The target is the ubiquitin-like domain of protein DDI1 homolog 2 from Xenopus tropicalis, and the binder is an antibody Fv with a heavy and a light chain.

Target sequence: MLITVYCVRRDLSEVTFSLEVDGDFELENFRALCELESGIPASETLIVYAERPLTNNQRSLASYGLKDGDVVILRQRETPE

Starting antibody: VH: QVQLVQSGAEVKKPGSSVKVSCKASGGTFISIVTSWVRQAPGQGLEWMGWIYLVYGKTNYAQKFQGRVIITADESSNTAYMELNSLKSEDTAVYYCAKSLLIQIKVGGRKQWEPTEIWGQGTMVTVSS VL: DIVLTQTPLSLPVSLGDQASISCRSSQSLLDSDGKNRLHWYLQKPGQSPKLLIYKASNRESGVPDRFSGSGSGTDFTLKISRVEAEDLGVYFCSQRSSGPPGTFGAGTKLELK

A model of the two together, with the target as the first chain:
């Protein structure tokens, strides 16, 4: 599946990229690809699909309902205190 | 094709308020940010603030802090800018600009592309 | 606040001339991804501003290839290789990199001699 990733950094800068991934790809692996493309550490990312955060790193992208031509929003978390 | 249409021109008295609307329609899109920019007659562009829908955040230029309220209604794809305590110096054309993700096809596959679109402007005249 | 300084403020040209407009930022606009958060707009008479160049050097869809943007960090240039009548108007550089307020340059009026 081809997924568009719209990435917003903590300083509100933006980057957009596309990833070709298998639907069986686990969320953890998807976060790693997003880190390579965005430069945001995977531990600091929040991935939003259809206005819902994706939180279980062991679930596949297909199990969240992602399909070819979808978009996710990759958001950098606020600095922890 | 996505378009932004703003509400019509307004004539206001000093001390009153104005609320300008900005509606996005046409095509398949996701609204990301709506910014408001004004231009006094014969002057340059002045950023007023934005609403960042992904974060649910607003941010206002310090000059307008306390006088401007920017809101959005996602169900109608409409953003609003309200400016209170109007002065003659607020006479300007008020523009909305949206950052959007639009759906495109590349090689027969659906993808999304960021784009920026501006409304036609709304003239607000403040006079006694 | 980030201040953008445009030069010149007025640029008289003949059709077919090459034109060059400078934008200098008070702070670096170079972002951690290696791209600059500097944009160029054209406002034609009686119209709203229209994005021409984003992130210093990328042409927006539908913008002719006679427009090119260059520069990095604090110094940026917009060039028009051969000015046409439809290119006349006011050019603004802009940034919204971090923190309020966003900033526009004062504008450069491209006009006929």
């Amino acid at each position: 599946m081809l997924i568009t990733v719209y990435c917003v950094r903590r300083d509100l800068s933006e980057v957009t990229f596309s990833l070709e991934v298998d639907g069986d790809f686990e969320l953890e692996n998807f976060r790693a690809l997003c880190e390579l493309e965005s430069g945001i550490p995977a531990s600091e990312t929040l991935i939003v699909y259809a206005e819902r955060p994706l939180t279980n790193n062991q679930r596949s992208l297909a199990s969240y309902g992602l399909k070819d031509g979808d978009v996710v929003i990759l958001r950098q978390r606020e600095t922890p205190e | 094709q996505v378009q932004l249409v703003q509400s019509g021109a307004e004539v206001k008295k000093p001390g009153s308020s104005v609320k300008v609307s900005c509606k996005a329609s046409g095509g398949t899109f996701i609204s990301i940010v709506t910014s408001w920019v004004r231009q006094a007659p014969g002057q340059g562009l002045e950023w007023m603030g934005w609403i960042y829908l992904v974060y649910g955040k607003t941010n206002y230029a310090q000059k307008f802090q306390g006088r401007v309220i920017i809101t959005a209604d996602e169900s109608s794809n409409t953003a609003y800018m309200e400016l209170n305590s109007l002065k003659s110096e607020d006479t300007a054309v008020y523009y909305c600009a949206k950052s959007l993700l639009i759906q495109i096809k590349v090689g027969g596959r659906k993808q999304w592309e960021p784009t920026e679109i501006w409304g036609q402007g709304t003239m607000v005249t403040v006079s006694s | 606040d980030i201040v953008l300084t445009q030069t010149p403020l007025s640029l008289p040209v003949s059709l077919g001339d090459q034109a060059s407009i400078s934008c200098r930022s008070s702070q670096s606009l170079l972002d951690s991804d290696g791209k600059n958060r500097l944009h160029w707009y054209l406002q034609k008479p009686g119209q709203s501003p229209k994005l021409l160049i984003y992130k210093a050097s990328n042409r927006e869809s539908g913008v002719p290839d006679r427009f090119s943007g260059s520069g990095s960090g604090t110094d940026f240039t917009l060039k028009i290789s051969r000015v046409e009548a439809e290119d006349l108007g006011v050019y603004f550089c802009s940034q919204r990199s971090s923190g309020p307020p966003g900033t526009f340059g004062a504008g450069t009026k491209l006009e006929l001699k």

The site spans the target's beta sheet and adjoining loops. The strands display Leu2, Thr4, Tyr6, Val8, Leu12, Val71 and Ile73 among charged residues such as Arg9, Glu14 and Arg75, while the loops add Asp11, Asp68 and Glu78. Antibody residues are labelled heavy or light and numbered sequentially along each chain. All structures and binding effects here are model predictions, so experiments might show something different.

Where does light R37D land relative to the starting design? Above it, in predicted binding. Light Arg37, in CDR-L1, forms a salt bridge with target Asp11 and both touches and hydrogen-bonds to target Ser13. The aspartate keeps no lasting contact, and heavy Tyr55 also comes away from target Leu12. These losses do not explain the gain. The candidate becomes the current lead.

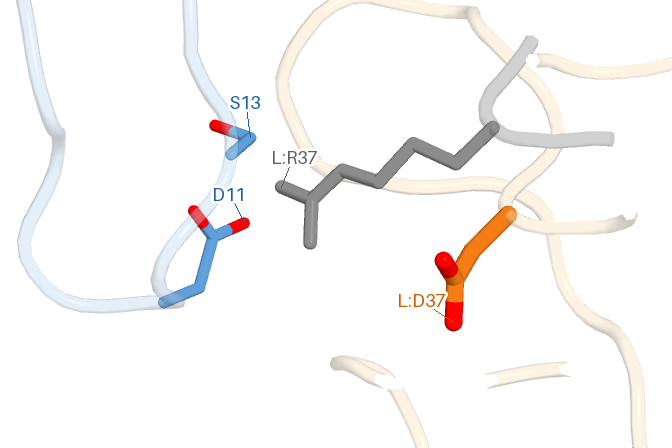
Light R37D is shown near target Asp11 and Ser13, with the old side chain gray, the new one orange and target residues blue. Throughout, dashed lines are the polar contacts of just the one model drawn; the text goes by what most predictions agree on, which may be fewer bonds.

If we swap in heavy I32V + light S32E, does the antibody hold the target any differently? Yes, it is predicted to lose hold. Heavy position 32, in CDR-H1, rests against target Tyr6 with either side chain. Light Ser32 hydrogen-bonds to target Asp11, whereas glutamate makes no stable contact and may be repelled by that acid. Heavy Tyr52 gains a hydrogen bond to target Glu14, but light Asp33 and Lys55 lose contacts with target Arg9 and Glu14, respectively. This candidate alone cannot apportion the blame, and both substitutions are dropped.

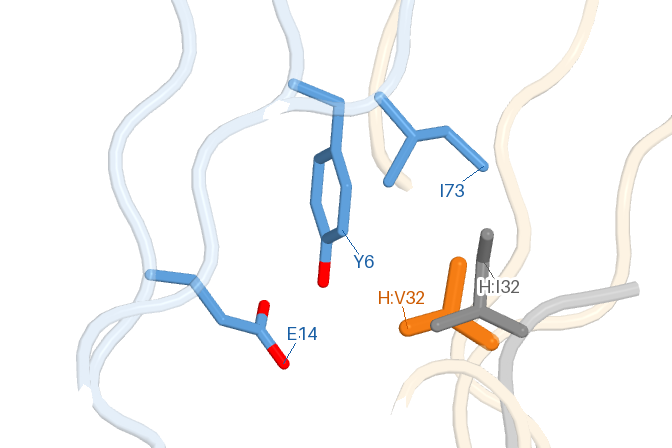
Heavy I32V is shown with target Tyr6, Glu14 and Ile73.

If heavy K110R were made, would binding suffer? No, it is expected to hold steady. Heavy Lys110, in CDR-H3, only grazes target Gly69. Arginine lies against that glycine and hydrogen-bonds to the backbone there and at target Asp68, while heavy Tyr55 picks up contacts elsewhere. Bonds at an exposed loop may merely replace bonds to water. The current lead stays.

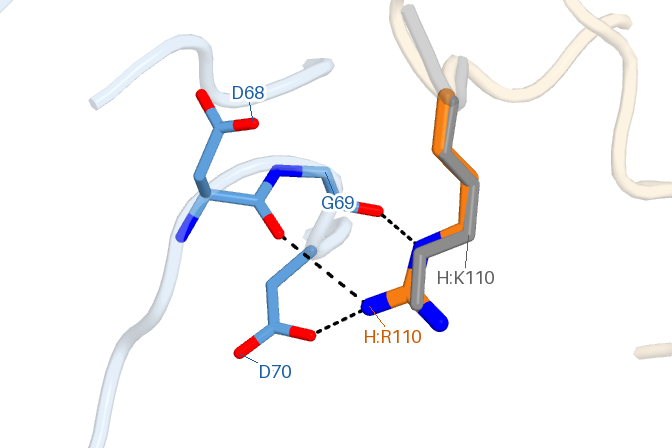
Heavy K110R is shown with target Asp68, Gly69 and Asp70.

Should heavy K105P be considered a gain-of-binding substitution? No, it is computed to be neutral. Neither lysine nor proline at this CDR-H3 position keeps in touch with the target, and the loop apparently tolerates proline's restricted backbone. The substitution is not kept.

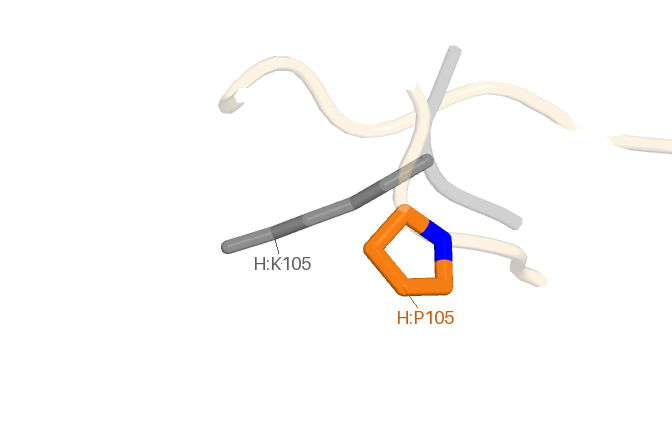
Heavy K105P is shown, with no target residue close enough to draw.

Does heavy S99K compromise binding relative to the current lead? No, it is a predicted improvement. Heavy Ser99, at the base of CDR-H3, has no regular contact with the target. Lysine is long enough to lie against target Glu14 and form a salt bridge with it. The benefit probably comes from adding a complementary charge without giving up an existing contact. This candidate becomes the current lead.

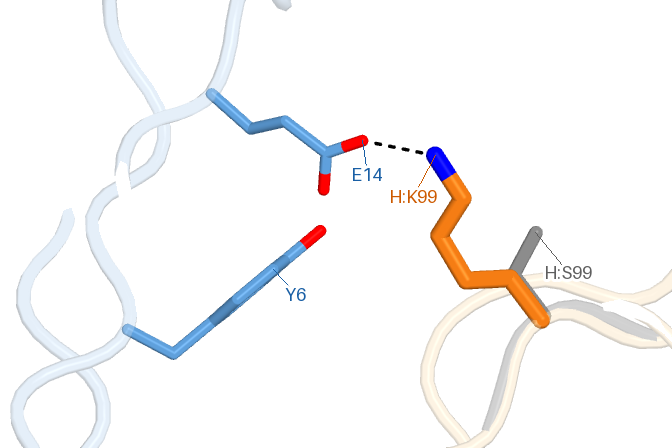
Heavy S99K is shown with target Tyr6 and Glu14.

With heavy Lys99 in place, where does heavy K110R land? On par with the current lead, by prediction. Lysine and arginine both rest against target Gly69, so one long, positive side chain seems to serve as well as the other. Lysine stays.

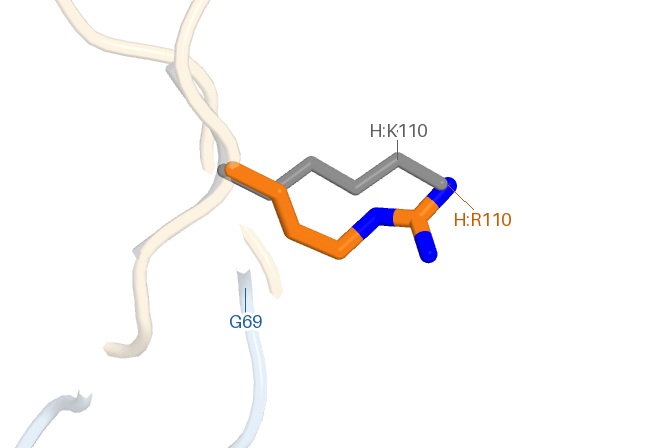
Heavy K110R is shown beside target Gly69.

Does swapping in heavy Y55M + heavy L101H change the antibody's grip? Yes, the modelled grip is far weaker. Heavy Tyr55, in CDR-H2, lies against target Val8, Leu12 and Arg75 and hydrogen-bonds to the backbone of target Val8, Arg9 and Gln76. Heavy Leu101, in CDR-H3, leans on target Tyr6. The candidate cannot be placed reliably, so its new contacts are unknown. Methionine lacks tyrosine's ring and hydroxyl, and histidine is more polar than leucine; either change could matter. Neither is kept.

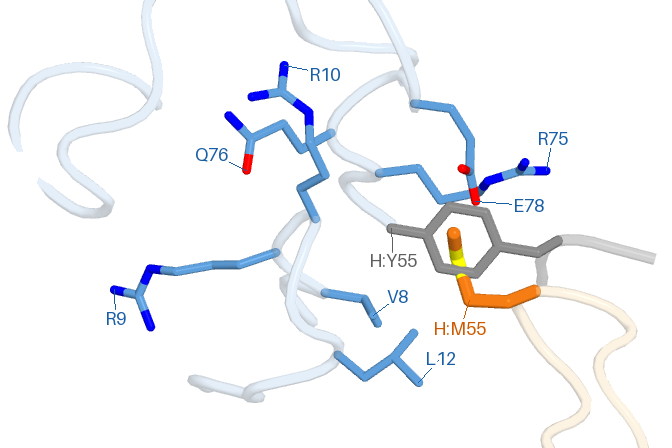
Heavy Y55M is shown with target Val8, Arg9, Arg10, Leu12, Arg75, Gln76 and Glu78.

Would binding suffer with heavy I102V + heavy K110R? No, the prediction is essentially unchanged. Heavy position 102, in CDR-H3, makes no sustained contact as isoleucine or valine. Heavy Arg110 keeps the contact with target Gly69 and adds backbone hydrogen bonds to target Asp68 and Gly69, plus a salt bridge with target Asp70. Extra polar contacts at this loop again bring no evident benefit, and the current lead stands.

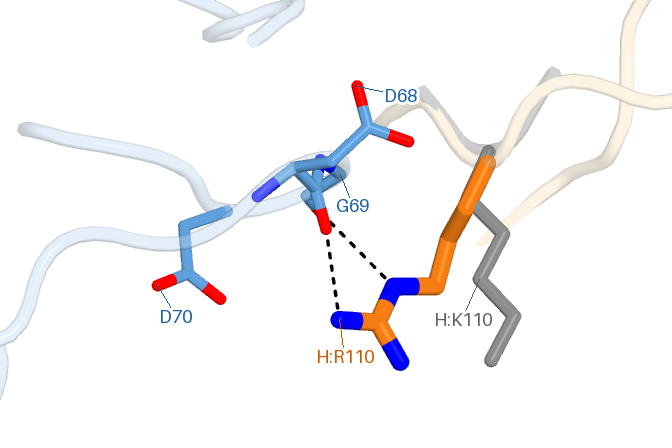
Heavy K110R is shown with target Asp68, Gly69 and Asp70.

Does heavy I32V alone count as a gain of binding? No, its predicted effect is neutral. Valine is a methylene smaller than isoleucine but still meets target Tyr6. Heavy Leu101 gains contact with target Ile73, while light Asp31 comes close to the like-charged target Asp11. The candidate is not adopted, but it suggests that light S32E caused the earlier paired loss, although the lead has changed since then.

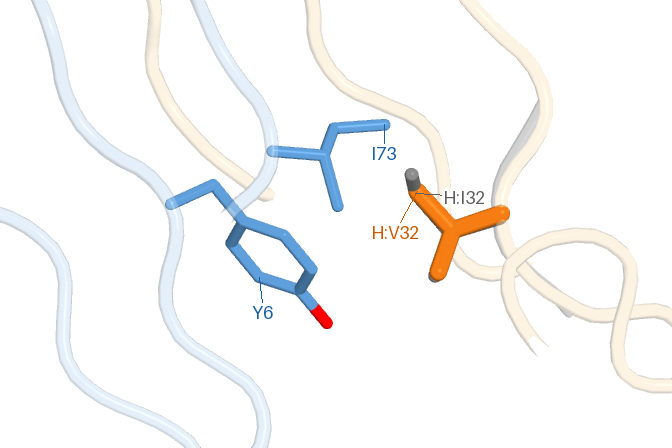
Heavy I32V is shown with target Tyr6 and Ile73.

Is binding compromised by heavy W112D? Yes, severely, according to the model. Heavy Trp112, in CDR-H3, covers target Thr4 and Val71, hydrogen-bonds through its backbone to Thr4, and also bonds to the backbone of target Gly69. With aspartate, no trustworthy binding arrangement emerges. A small, charged group is presumably a poor replacement for a broad ring on this partly nonpolar patch, especially near target Asp68 and Asp70. Tryptophan stays.

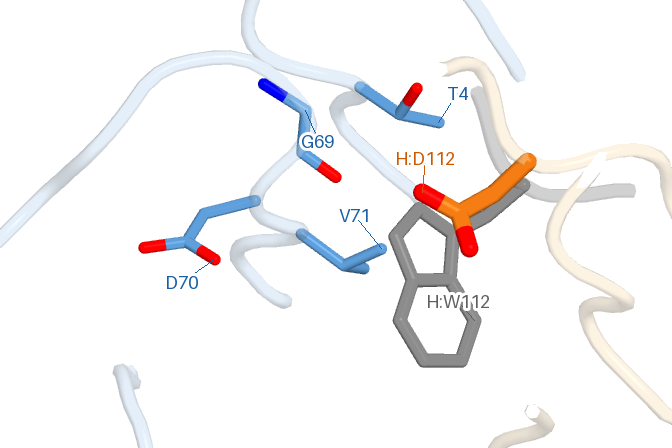
Heavy W112D is shown with target Thr4, Gly69, Asp70 and Val71.

Where does heavy Q111W fall relative to the current lead? Far below it in predicted binding. Heavy Gln111, in CDR-H3, touches target Leu2 and hydrogen-bonds to target Ser18. Tryptophan keeps only the Leu2 contact, and the neighboring heavy Trp112 loses its backbone bond to target Thr4. The bulky ring may push this stretch of the loop out of alignment with the target strand. The candidate is set aside.

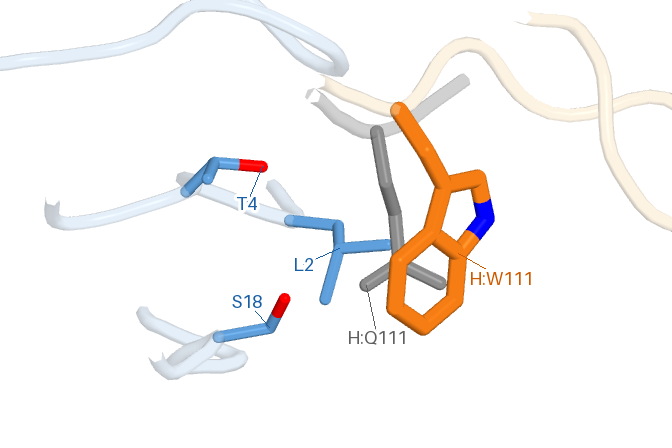
Heavy Q111W is shown with target Leu2, Thr4 and Ser18.

If we swap in heavy Y55L + heavy P114L, does the hold differ? Not really; it is computed to be much as before. Heavy Leu55 retains contact with target Val8 and Arg75 but gives up Leu12 and the tyrosine's hydrogen bonds. In CDR-H3, heavy Pro114 touches target Tyr6 and Thr16, while leucine touches only Tyr6. Heavy Tyr52 also leaves target Val8. Nonpolar contact may be enough at these positions, though one substitution could be offsetting the other. Neither is carried forward.

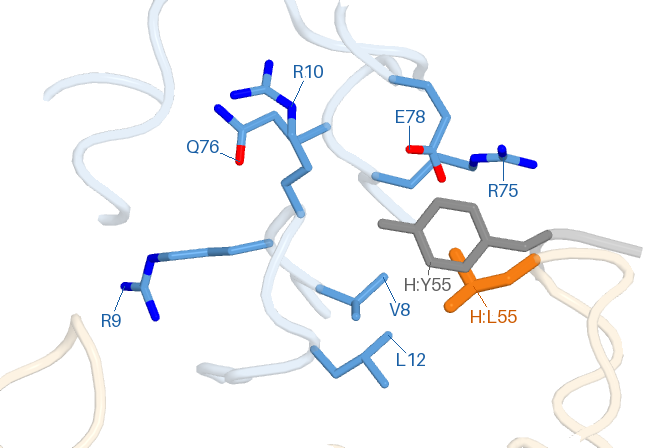
Heavy Y55L is shown with target Val8, Arg9, Arg10, Leu12, Arg75, Gln76 and Glu78.

If heavy I32V + heavy Y52N were made, would binding suffer? No, it is predicted to improve. Heavy Val32 preserves the contact with target Tyr6. Heavy Tyr52, in CDR-H2, sits against target Val8 and Leu12, which asparagine merely brushes. Its neighbors engage more fully: heavy Val54 reaches target Val8, and heavy Tyr55 adds contact with target Arg9 and a hydrogen bond to the backbone of target Arg10.

Because I32V alone is neutral on the same lead, Y52N is the likely contributor, perhaps by giving the loop room to settle closer. Both substitutions enter the current lead.

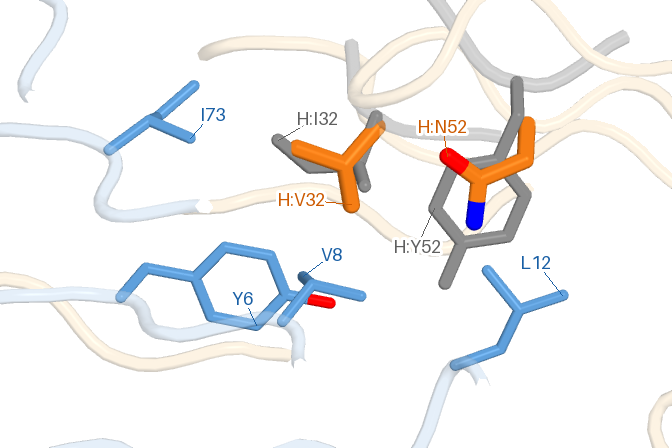
Heavy Y52N and heavy I32V are shown with target Tyr6, Val8, Leu12 and Ile73.

Should heavy P114K be considered a gain-of-binding candidate? No, it shows a large predicted loss. Lysine trades proline's contact with target Thr16 for contact and a salt bridge with target Glu14. Meanwhile, heavy Tyr55 loses its bond to target Arg10, and heavy Gln111 its bond to target Ser18. Since leucine is tolerated here in an earlier pair, the charge is a more plausible problem than the missing proline, particularly as heavy Lys99 already pairs with Glu14. Proline stays.

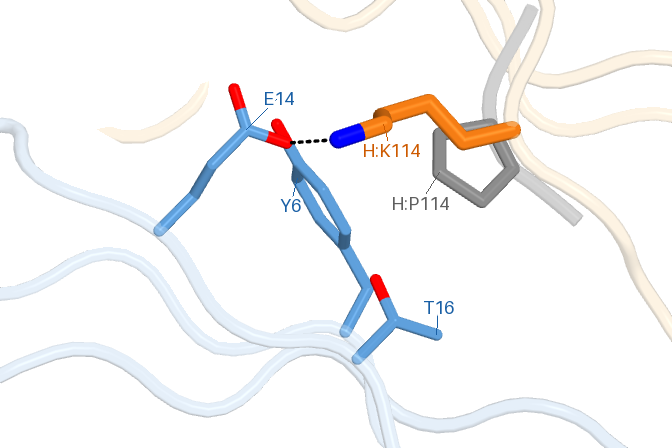
Heavy P114K is shown with target Tyr6, Glu14 and Thr16.

Does heavy K57H + heavy W112I compromise binding? Yes, the computed drop is large. In CDR-H2, histidine reduces heavy Lys57's salt bridge with target Glu78 to a hydrogen bond. Heavy Ile112 still touches target Thr4 and Val71 but lacks tryptophan's hydrogen bonds to target Thr4 and Gly69. Heavy Val54 gains target Tyr6, yet heavy Arg109 slips off target Leu2 and heavy Gln111 loses its bond to target Ser18. This loosening of CDR-H3 fits a need for tryptophan, although K57H may share responsibility. Both are discarded.

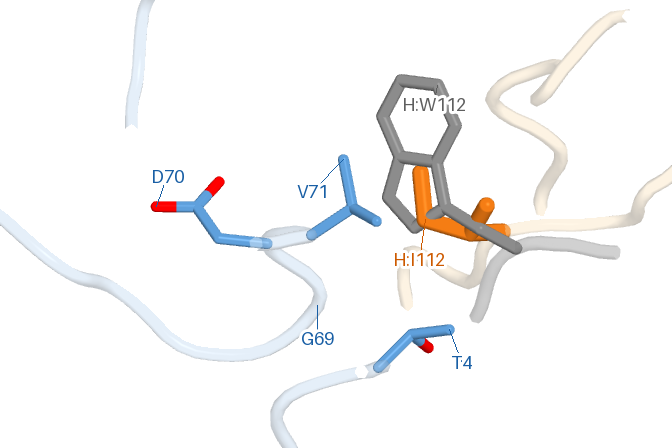
Heavy W112I is shown with target Thr4, Gly69, Asp70 and Val71.

Where does heavy L101T + light D33I land against the current lead? Far below it, the model predicts. Heavy Leu101 normally meets target Tyr6, and light Asp33, in CDR-L1, forms a salt bridge with target Arg9. No dependable complex is obtained for the candidate. Threonine offers less nonpolar surface and isoleucine cannot pair with a charge, but their effects cannot be separated. The current lead is retained.

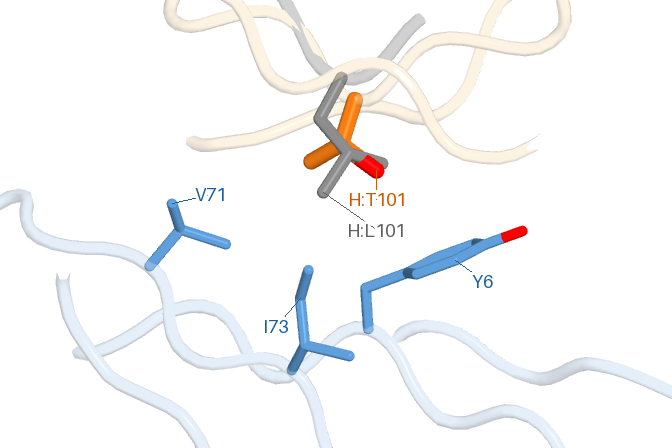
Heavy L101T is shown with target Tyr6, Val71 and Ile73, the variant laid onto the earlier design's pose.

With heavy Y55D swapped in, does the antibody hold on any differently? Yes, it loses hold in the prediction. Heavy Tyr55 spans target Val8, Arg9, Leu12, Arg75 and Glu78, with hydrogen bonds to the nearby backbone. Aspartate contacts only Arg75, forming a salt bridge, and heavy Val54 loses target Val8 and Arg75. Light Asp31 and Ser32 gain contacts with target Ser13 and Asp11, respectively. Given the earlier tolerance of leucine in a pair, lost nonpolar coverage seems the likeliest cause. Tyrosine stays.

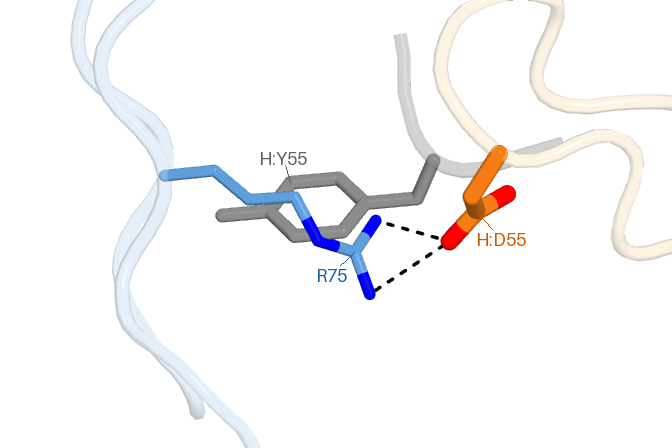
Heavy Y55D is shown with target Arg75, the old binder laid onto the new pose.

The best design overall carries light R37D + heavy S99K + heavy I32V + heavy Y52N. Its predicted binding is far better than that of the start, and its interface is modelled with confidence.

Final antibody: VH: QVQLVQSGAEVKKPGSSVKVSCKASGGTFISVVTSWVRQAPGQGLEWMGWINLVYGKTNYAQKFQGRVIITADESSNTAYMELNSLKSEDTAVYYCAKKLLIQIKVGGRKQWEPTEIWGQGTMVTVSS VL: DIVLTQTPLSLPVSLGDQASISCRSSQSLLDSDGKNDLHWYLQKPGQSPKLLIYKASNRESGVPDRFSGSGSGTDFTLKISRVEAEDLGVYFCSQRSSGPPGTFGAGTKLELK

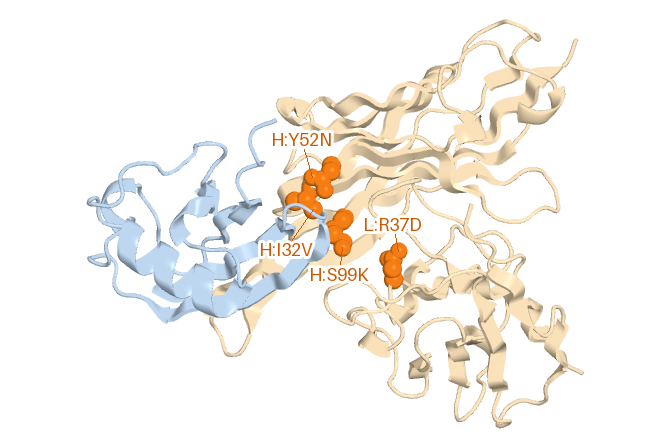
The whole final complex is shown with the target pale blue, the binder pale orange and side chains that differ from the start as orange spheres.

What does this target want from a binder? The predictions favor nonpolar coverage of its sheet, supported by well-placed polar groups. The clearest needs are tryptophan at heavy 112 over target Thr4 and Val71, and a slim hydrogen-bonding residue such as glutamine at heavy 111 beside target Ser18. Heavy 55 suits tyrosine, or possibly leucine, against target Val8 and Arg75, apparently helped by a smaller residue such as asparagine at heavy 52. Target Tyr6 suits aliphatic side chains at heavy 32 and probably heavy 101.

Among charges, the predictions favor lysine at heavy 99 facing target Glu14, and aspartate over arginine at light 37. The salt bridges from heavy Lys57 to target Glu78 and from light Asp33 to target Arg9 seem worth keeping, though neither is tested alone. Heavy 102, 105 and 110 tolerate the changes tried without benefiting.

The predictions disfavor aspartate at heavy 55 or 112, tryptophan at heavy 111, lysine at heavy 114 and probably glutamate at light 32. A new salt bridge is expected to help here only when the surrounding contacts survive it.